# Tuning a nanobody against Alicyclobacillus DinB

The starting design is a nanobody (VHH) set against the damage-inducible protein DinB from Alicyclobacillus. All structures and changes in binding described here come from computation, not experiment.

Target sequence: MERSTYDWVRQSRSVLLDFCAELKPEDLTRQLGGFGWSSVRNTLIHMAECYSAWLGSFLLDRTKNPFMTNDELGLIDLDGVRRQFEVVDDLVNDFFNEFGSGMTQPITRTIPWRESEVLTASPRQLFMHSITHEFHHKGQVVSMMRQMGYVPPDTDLLRTN

Starting nanobody: EVKLVESGGGLVQPGGSLRLSCAASGSFFSELNVGWYRQTPGKQRDLVADINPRGFTAYGDSVKGRFTISRDNTKNTVYLQMNSLKPEDTAVYYCYGMTDWDEEYWGQGTQVTVSS

Here is the predicted structure of the unmutated complex.
Amino acid sequence: MERSTYDWVRQSRSVLLDFCAELKPEDLTRQLGGFGWSSVRNTLIHMAECYSAWLGSFLLDRTKNPFMTNDELGLIDLDGVRRQFEVVDDLVNDFFNEFGSGMTQPITRTIPWRESEVLTASPRQLFMHSITHEFHHKGQVVSMMRQMGYVPPDTDLLRTN
Amino acid sequence: EVKLVESGGGLVQPGGSLRLSCAASGSFFSELNVGWYRQTPGKQRDLVADINPRGFTAYGDSVKGRFTISRDNTKNTVYLQMNSLKPEDTAVYYCYGMTDWDEEYWGQGTQVTVSS
């Protein structure tokens, strides 16, 4: 797993986030039924928090609570979303520095934000989990935008680099 | 595996109230998006209300202001308080749960009938 693969993920994400600047402010936070995280803003933060949880908390052991509170979330606008993904970019950089030589070596520990639950996973597996999770929810964000009447951009990984 | 069991349905006069409950068995209730859909014969299931792990809610347009969804994670239960009921609210009400990866769980349904 090369560091350059994350550049492709960032390029696709950048296209999506640039389009979010074109949404009406009320549509960024509009609560939509049938989506697990309710709004575009909340879904984008959830995408970032998956990296914070598995890379920042589980692998790098920087916190036991990788998730922001509802009060903190309520203050997040698009600039706040971008800043959260900049923190994620720093975490990914630190992840490659720390685990680059041990990507396939399983780690067994309690999940810091879940009492008594134990997980065995490799750094590569947790990185792939975070990327696939981001793309799963990217599809939901695109669907939310379509439901609100927008024509979302092409975020295909093969077309955004 | 999550199992969902509804209760509280029945017959009520127009303008009346009912409270539906849905008890979940299994683990991870607090991590689910949970709520209610309803269905009349020959139609698709329509969202009535849902509530996510952070407590954010959504309501169908026809029930806004009349219905209130809530959850009690200590009892693994979601509730639907239905006020100012109308004949058009007559339907089978299904409890619904969804994981972060869109795996869906459905209850068996409970009949609500609003009639004079």

Residues are numbered sequentially along each chain, without an antibody numbering scheme. The nanobody's CDR2 lies along the target loop spanning Q31 to S38, and its R54 reaches target E49, M68 and N70. Binder N33 in CDR1 and L47 in the framework rest on glycines of that same loop. In CDR3, D100, W101 and D102 face a helical patch bearing target H46, H129, H133, H136 and H137.

Each trial modifies the template, meaning the best design so far, and is compared with it.

## 1. E31R and D100Y

With E31R in CDR1 and D100Y in CDR3, the design ranks far lower. Binder E31 only grazes target R114, but D100 hydrogen-bonds to target W37, H46, H133 and H137. A bulky tyrosine may not fit where a small carboxylate gathers so many partners, and arginine could repel target R114. The variant has no reliable modelled pose, so both explanations are tentative.

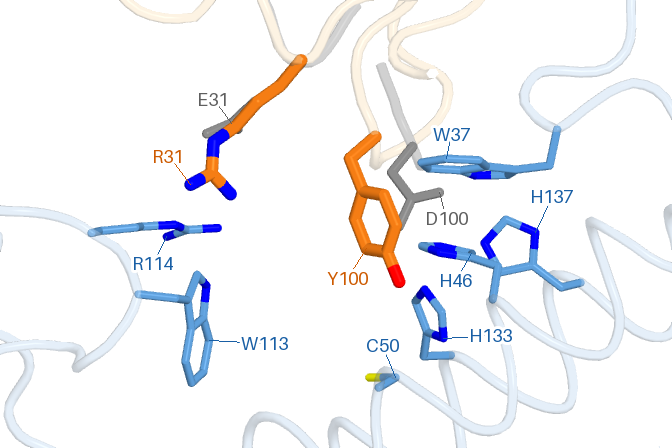
D100Y and E31R are overlaid on the template's pose near target W37, H46, R114, H133 and H137, with old side chains gray, new ones orange and target residues blue. These views use one predicted model apiece and draw its polar contacts as dashes; some don't hold up in repeat predictions, and the text doesn't count them.

## 2. R54T and A58Y

Pairing R54T with A58Y in CDR2 leaves the ranking about level. Threonine keeps contact with target W37 and N70 but gives up arginine's salt bridge to E49, hydrogen bond to the M68 backbone and packing against L73. Tyrosine covers target Q31, L32 and G33, where alanine hardly reaches. That gain may offset the losses, and the template stays.

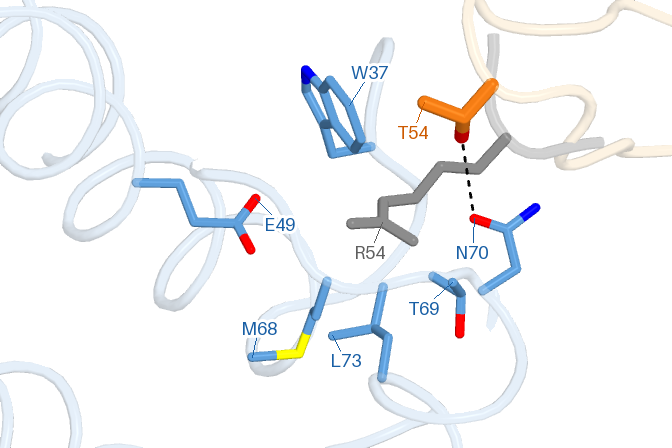
R54T is shown with target W37, E49, M68, N70 and L73.

## 3. R54I

The predicted effect of R54I alone is strongly negative. Isoleucine still leans on target W37, and its backbone still bonds to N70, but the links to target E49, M68 and L73 disappear, along with the side-chain bond to N70. A short hydrocarbon apparently cannot supply the reach and hydrogen bonding this site favors.

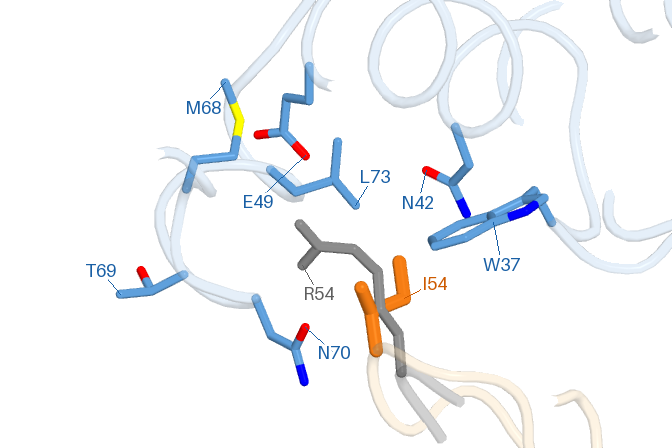
R54I appears among target W37, E49, M68, N70 and L73.

## 4. D50N and F56N

The CDR2 replacements D50N and F56N come out behind in the prediction. Binder position 50 loses its hydrogen bond to the target G34 backbone, while position 56 loses the ring that lies against target Q31, N42 and L73. Both asparagines make only glancing contact, and either loss could explain the drop.

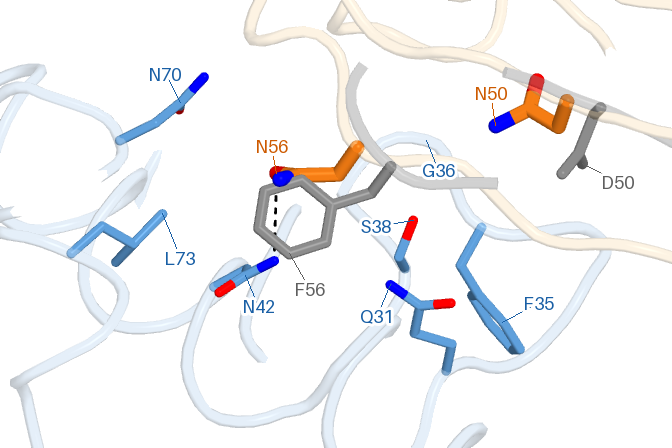
F56N and D50N are drawn beside target Q31, F35, G36, N42 and L73.

## 5. R54I and F56H

Combining R54I with F56H ranks far lower. Isoleucine again forfeits the salt bridge to target E49. Histidine trades phenylalanine's broad packing for a hydrogen bond to target N42. Since R54I causes a large drop by itself, this trial shows only that histidine does not rescue it.

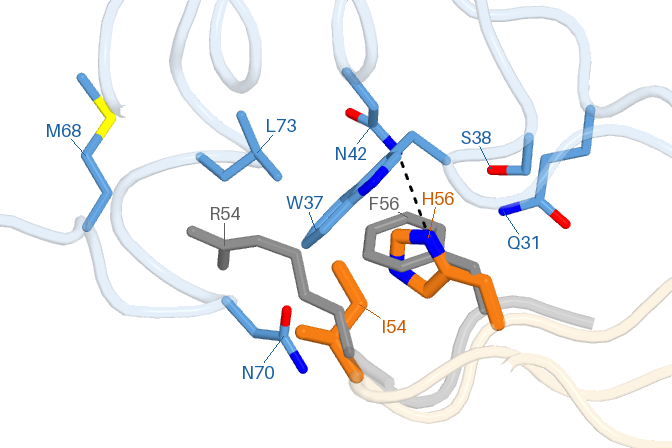
R54I and F56H are shown with target Q31, W37, N42, N70 and L73.

## 6. N52F and W101Y

For N52F in CDR2 with W101Y in CDR3, the predicted effect is negative. Phenylalanine exchanges a hydrogen bond to the target G36 backbone for packing along G36, W37 and S38. Tyrosine retains tryptophan's contacts with target H129, H133 and H136 but misses T132. The lost bond, the smaller ring at 101 or both may be responsible.

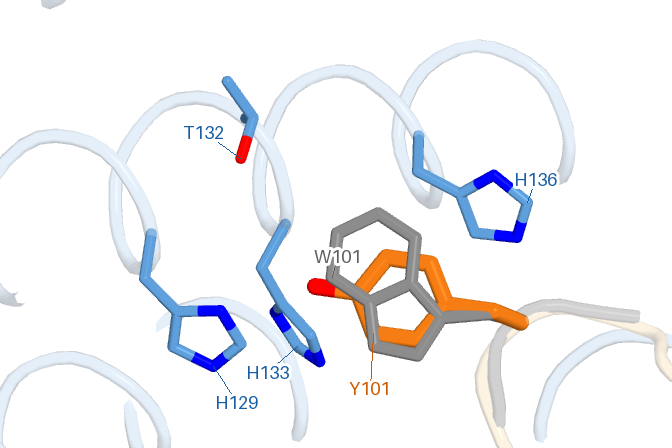
W101Y faces target H129, T132, H133 and H136.

## 7. F56S and T57E

Together, F56S and T57E in CDR2 fall far behind in the prediction. Serine is too small to reproduce the ring's packing against target Q31, N42 and L73. Binder T57 only brushes target Q31, and glutamate finds no lasting partner. Binder L47 and D50 also lose their contacts with the target loop, suggesting a disturbance that spreads beyond the replaced residues.

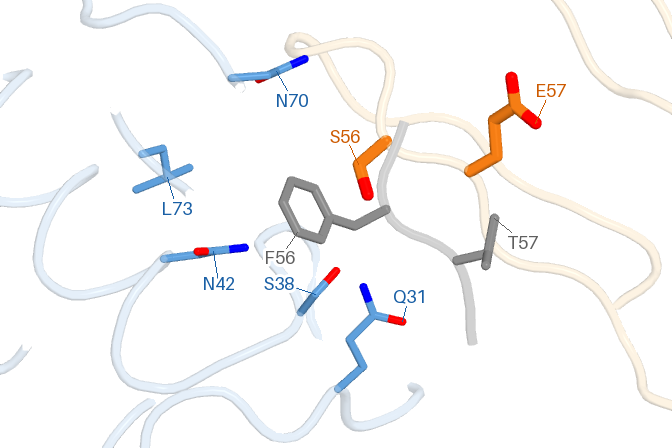
F56S and T57E appear near target Q31, S38, N42 and L73.

## 8. N33A

The single CDR1 replacement N33A ranks higher and becomes the template. Asparagine rests against target G36, whereas alanine scarcely meets it, and binder M98 now packs against target F35. Removing a polar amide with no hydrogen bond to the target may let the surfaces settle together more comfortably. A contact is not necessarily a favorable one.

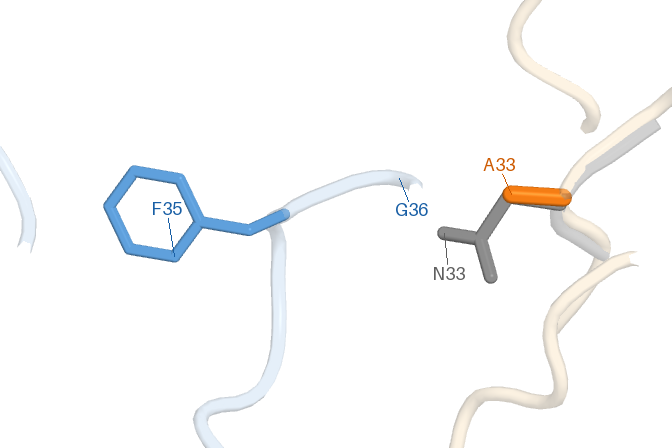
N33A is shown beside target F35 and G36.

## 9. W101D

W101D has a negative predicted effect. Tryptophan spreads across target H129, T132, H133 and H136, while aspartate merely skims H136. Binder D102 gains a hydrogen bond to that histidine, but this apparently cannot make up for losing a broad ring against the helix.

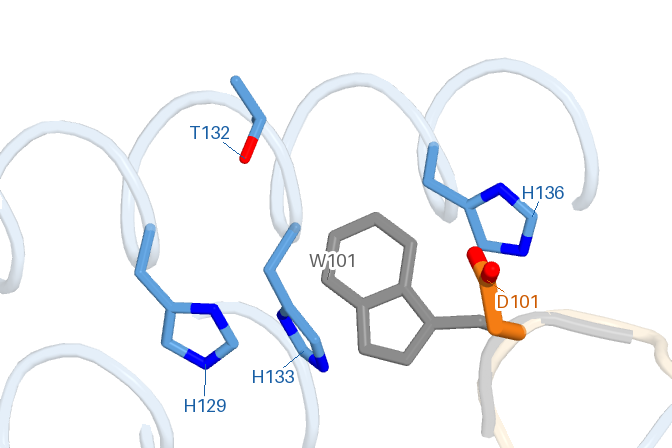
W101D is drawn with target H129, T132, H133 and H136.

## 10. D100K

With D100K, the design ranks far lower. Aspartate's hydrogen bonds to target W37, H46, H133 and H137 probably depend on a short side chain that accepts them, whereas lysine is a long, positive donor. The variant cannot be placed reliably, but this single replacement shows how sensitive position 100 is.

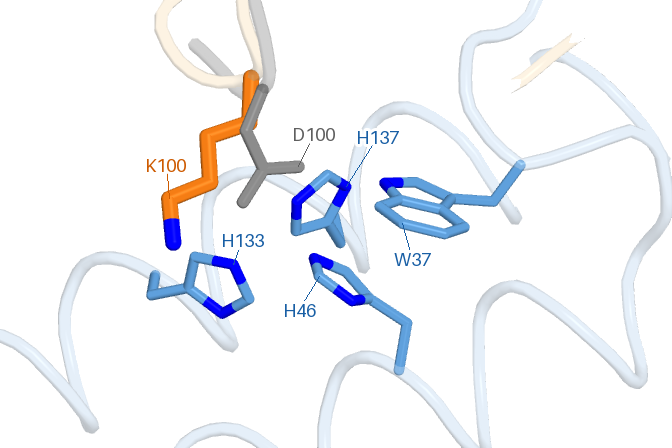
D100K is overlaid on the template's pose among target W37, H46, H133 and H137.

## 11. F28I and A58F

F28I in CDR1 and A58F in CDR2 come out ahead in the prediction, and both enter the template. Alanine at 58 touches target L32, and phenylalanine extends that packing to G33, whose lack of a side chain leaves room for a ring. Neither residue at 28 holds a target contact. The added packing is a plausible cause, though an indirect effect of F28I cannot be excluded.

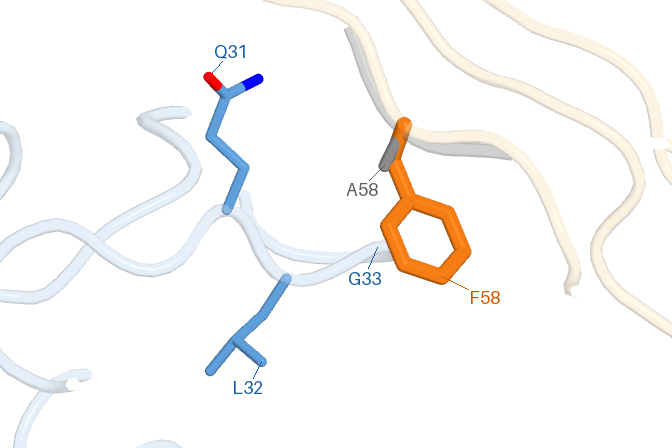
A58F appears alongside target Q31, L32 and G33.

## 12. E31Y and D102S

The predicted effect of E31Y with D102S is roughly neutral, so neither is kept here. Tyrosine, like glutamate, only grazes target R114. Serine preserves the hydrogen bond to target Q140 and swaps packing against H136 for a hydrogen bond, suggesting that position 102 can do without a negative charge.

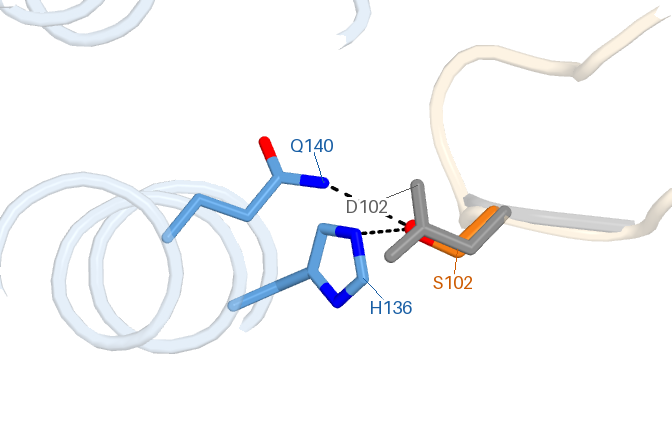
D102S is shown with target H136 and Q140.

## 13. R54K and M98Y

R54K in CDR2 with M98Y in CDR3 comes out far behind in the prediction. Lysine keeps the positive charge and the bond to the target M68 backbone, yet loses target E49, L73 and the side-chain bond to N70. Nearby, binder F56 slips off target Q31 and N42. Tyrosine retains methionine's packing against target F35 and adds a bond to the G36 backbone. Charge alone seems insufficient to mimic arginine, although M98Y may share the blame.

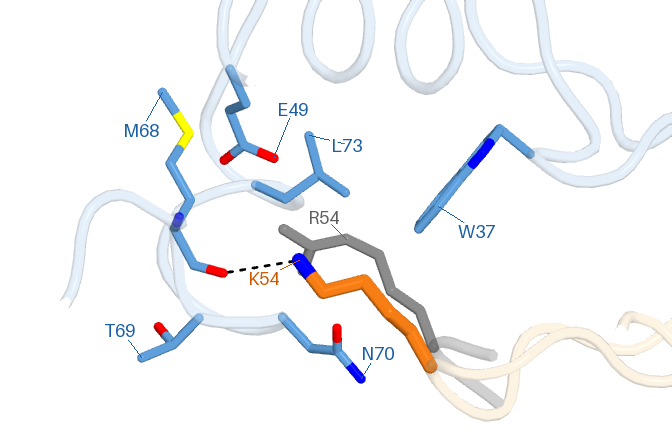
R54K is drawn among target W37, E49, M68, N70 and L73.

## 14. F58A and D102S

Making F58A alongside D102S ranks about the same, leaving the template unchanged. Alanine keeps target L32 but loses G33, which binder D50 now touches, and serine again bonds to target H136 and Q140. Either the ring at 58 contributes little, or the other changes compensate for its removal.

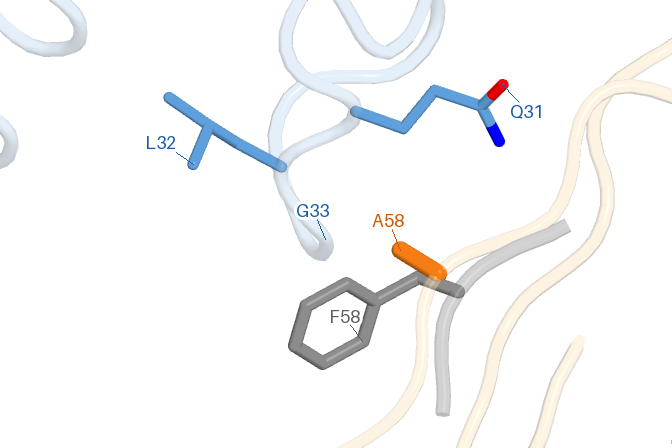
F58A is shown next to target Q31, L32 and G33.

## 15. A33L and D102S

A33L with D102S has a positive predicted effect, and both are carried into the template. Leucine lies against target G34 and G36, adding packing that alanine lacks without restoring asparagine's polar amide. Serine bonds to target H136 and Q140 as before. Its two earlier pairings were neutral, which points toward leucine, but neither replacement is tested alone.

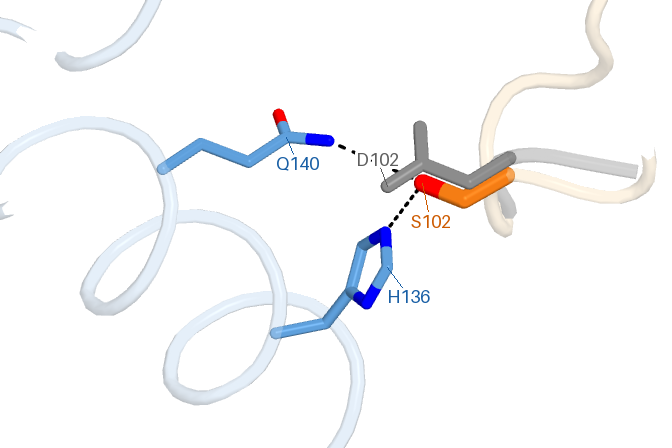
D102S appears beside target H136 and Q140.

## 16. N52Y and F58H

The CDR2 pair N52Y and F58H ranks far lower. Tyrosine replaces the bond to the target G36 backbone with bonds to the L32 and F35 backbones and packs from F35 to S38. Histidine keeps phenylalanine's contacts with target L32 and G33, while binder L33, R54 and F56 each lose some packing. The contacts do not clearly explain so large a drop, though a ring at 52 may crowd its neighbors.

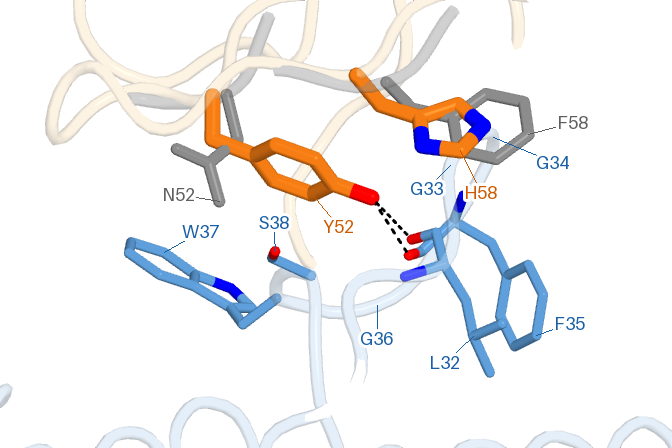
N52Y and F58H are drawn along the target loop from L32 to S38.

## The resulting design

The best design is the template from trial 15, which carries F28I, N33L, A58F and D102S relative to the start.

Final nanobody: EVKLVESGGGLVQPGGSLRLSCAASGSIFSELLVGWYRQTPGKQRDLVADINPRGFTFYGDSVKGRFTISRDNTKNTVYLQMNSLKPEDTAVYYCYGMTDWSEEYWGQGTQVTVSS

It ranks far higher than the starting design, and its interface is modelled with confidence. Two unchanged binder residues also make closer contact in this model: E31 forms a salt bridge with target R114, and the T57 backbone bonds to target Q31.

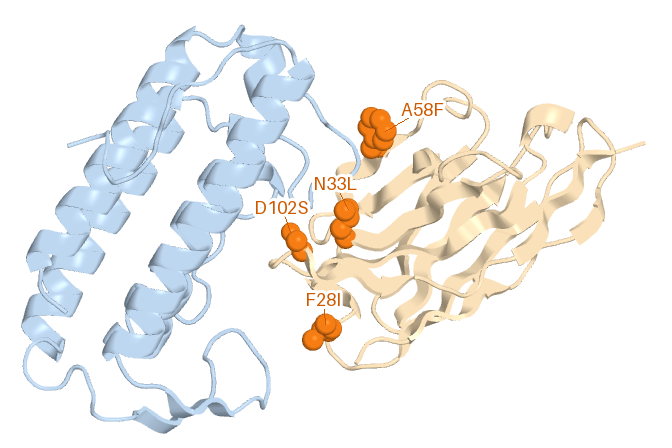
The whole final complex shows the target in pale blue and the binder in pale orange, with side chains that differ from the start as orange spheres.

## What this target wants from a binder

The predictions favor preserving the central CDR3 and CDR2 contacts. Binder D100 supplies a compact carboxylate to the target's histidine cluster, W101 covers the adjoining helix, R54 reaches target E49, M68 and N70, and F56 provides aromatic packing beside it. Along the target's glycine-rich loop, the favored designs keep small hydrogen-bonding residues at binder positions 50 and 52 and place a nonpolar side chain at 33. A phenyl ring at 58, isoleucine at 28 and serine at 102 are compatible, though their separate benefits are unresolved.

The predictions argue against lysine at 100, aspartate at 101 and isoleucine at 54, a position where losing arginine is tolerated only in the pairing of R54T with A58Y. Paired replacements also caution against tyrosine at 100, aromatic rings at 52 and small polar residues at 56.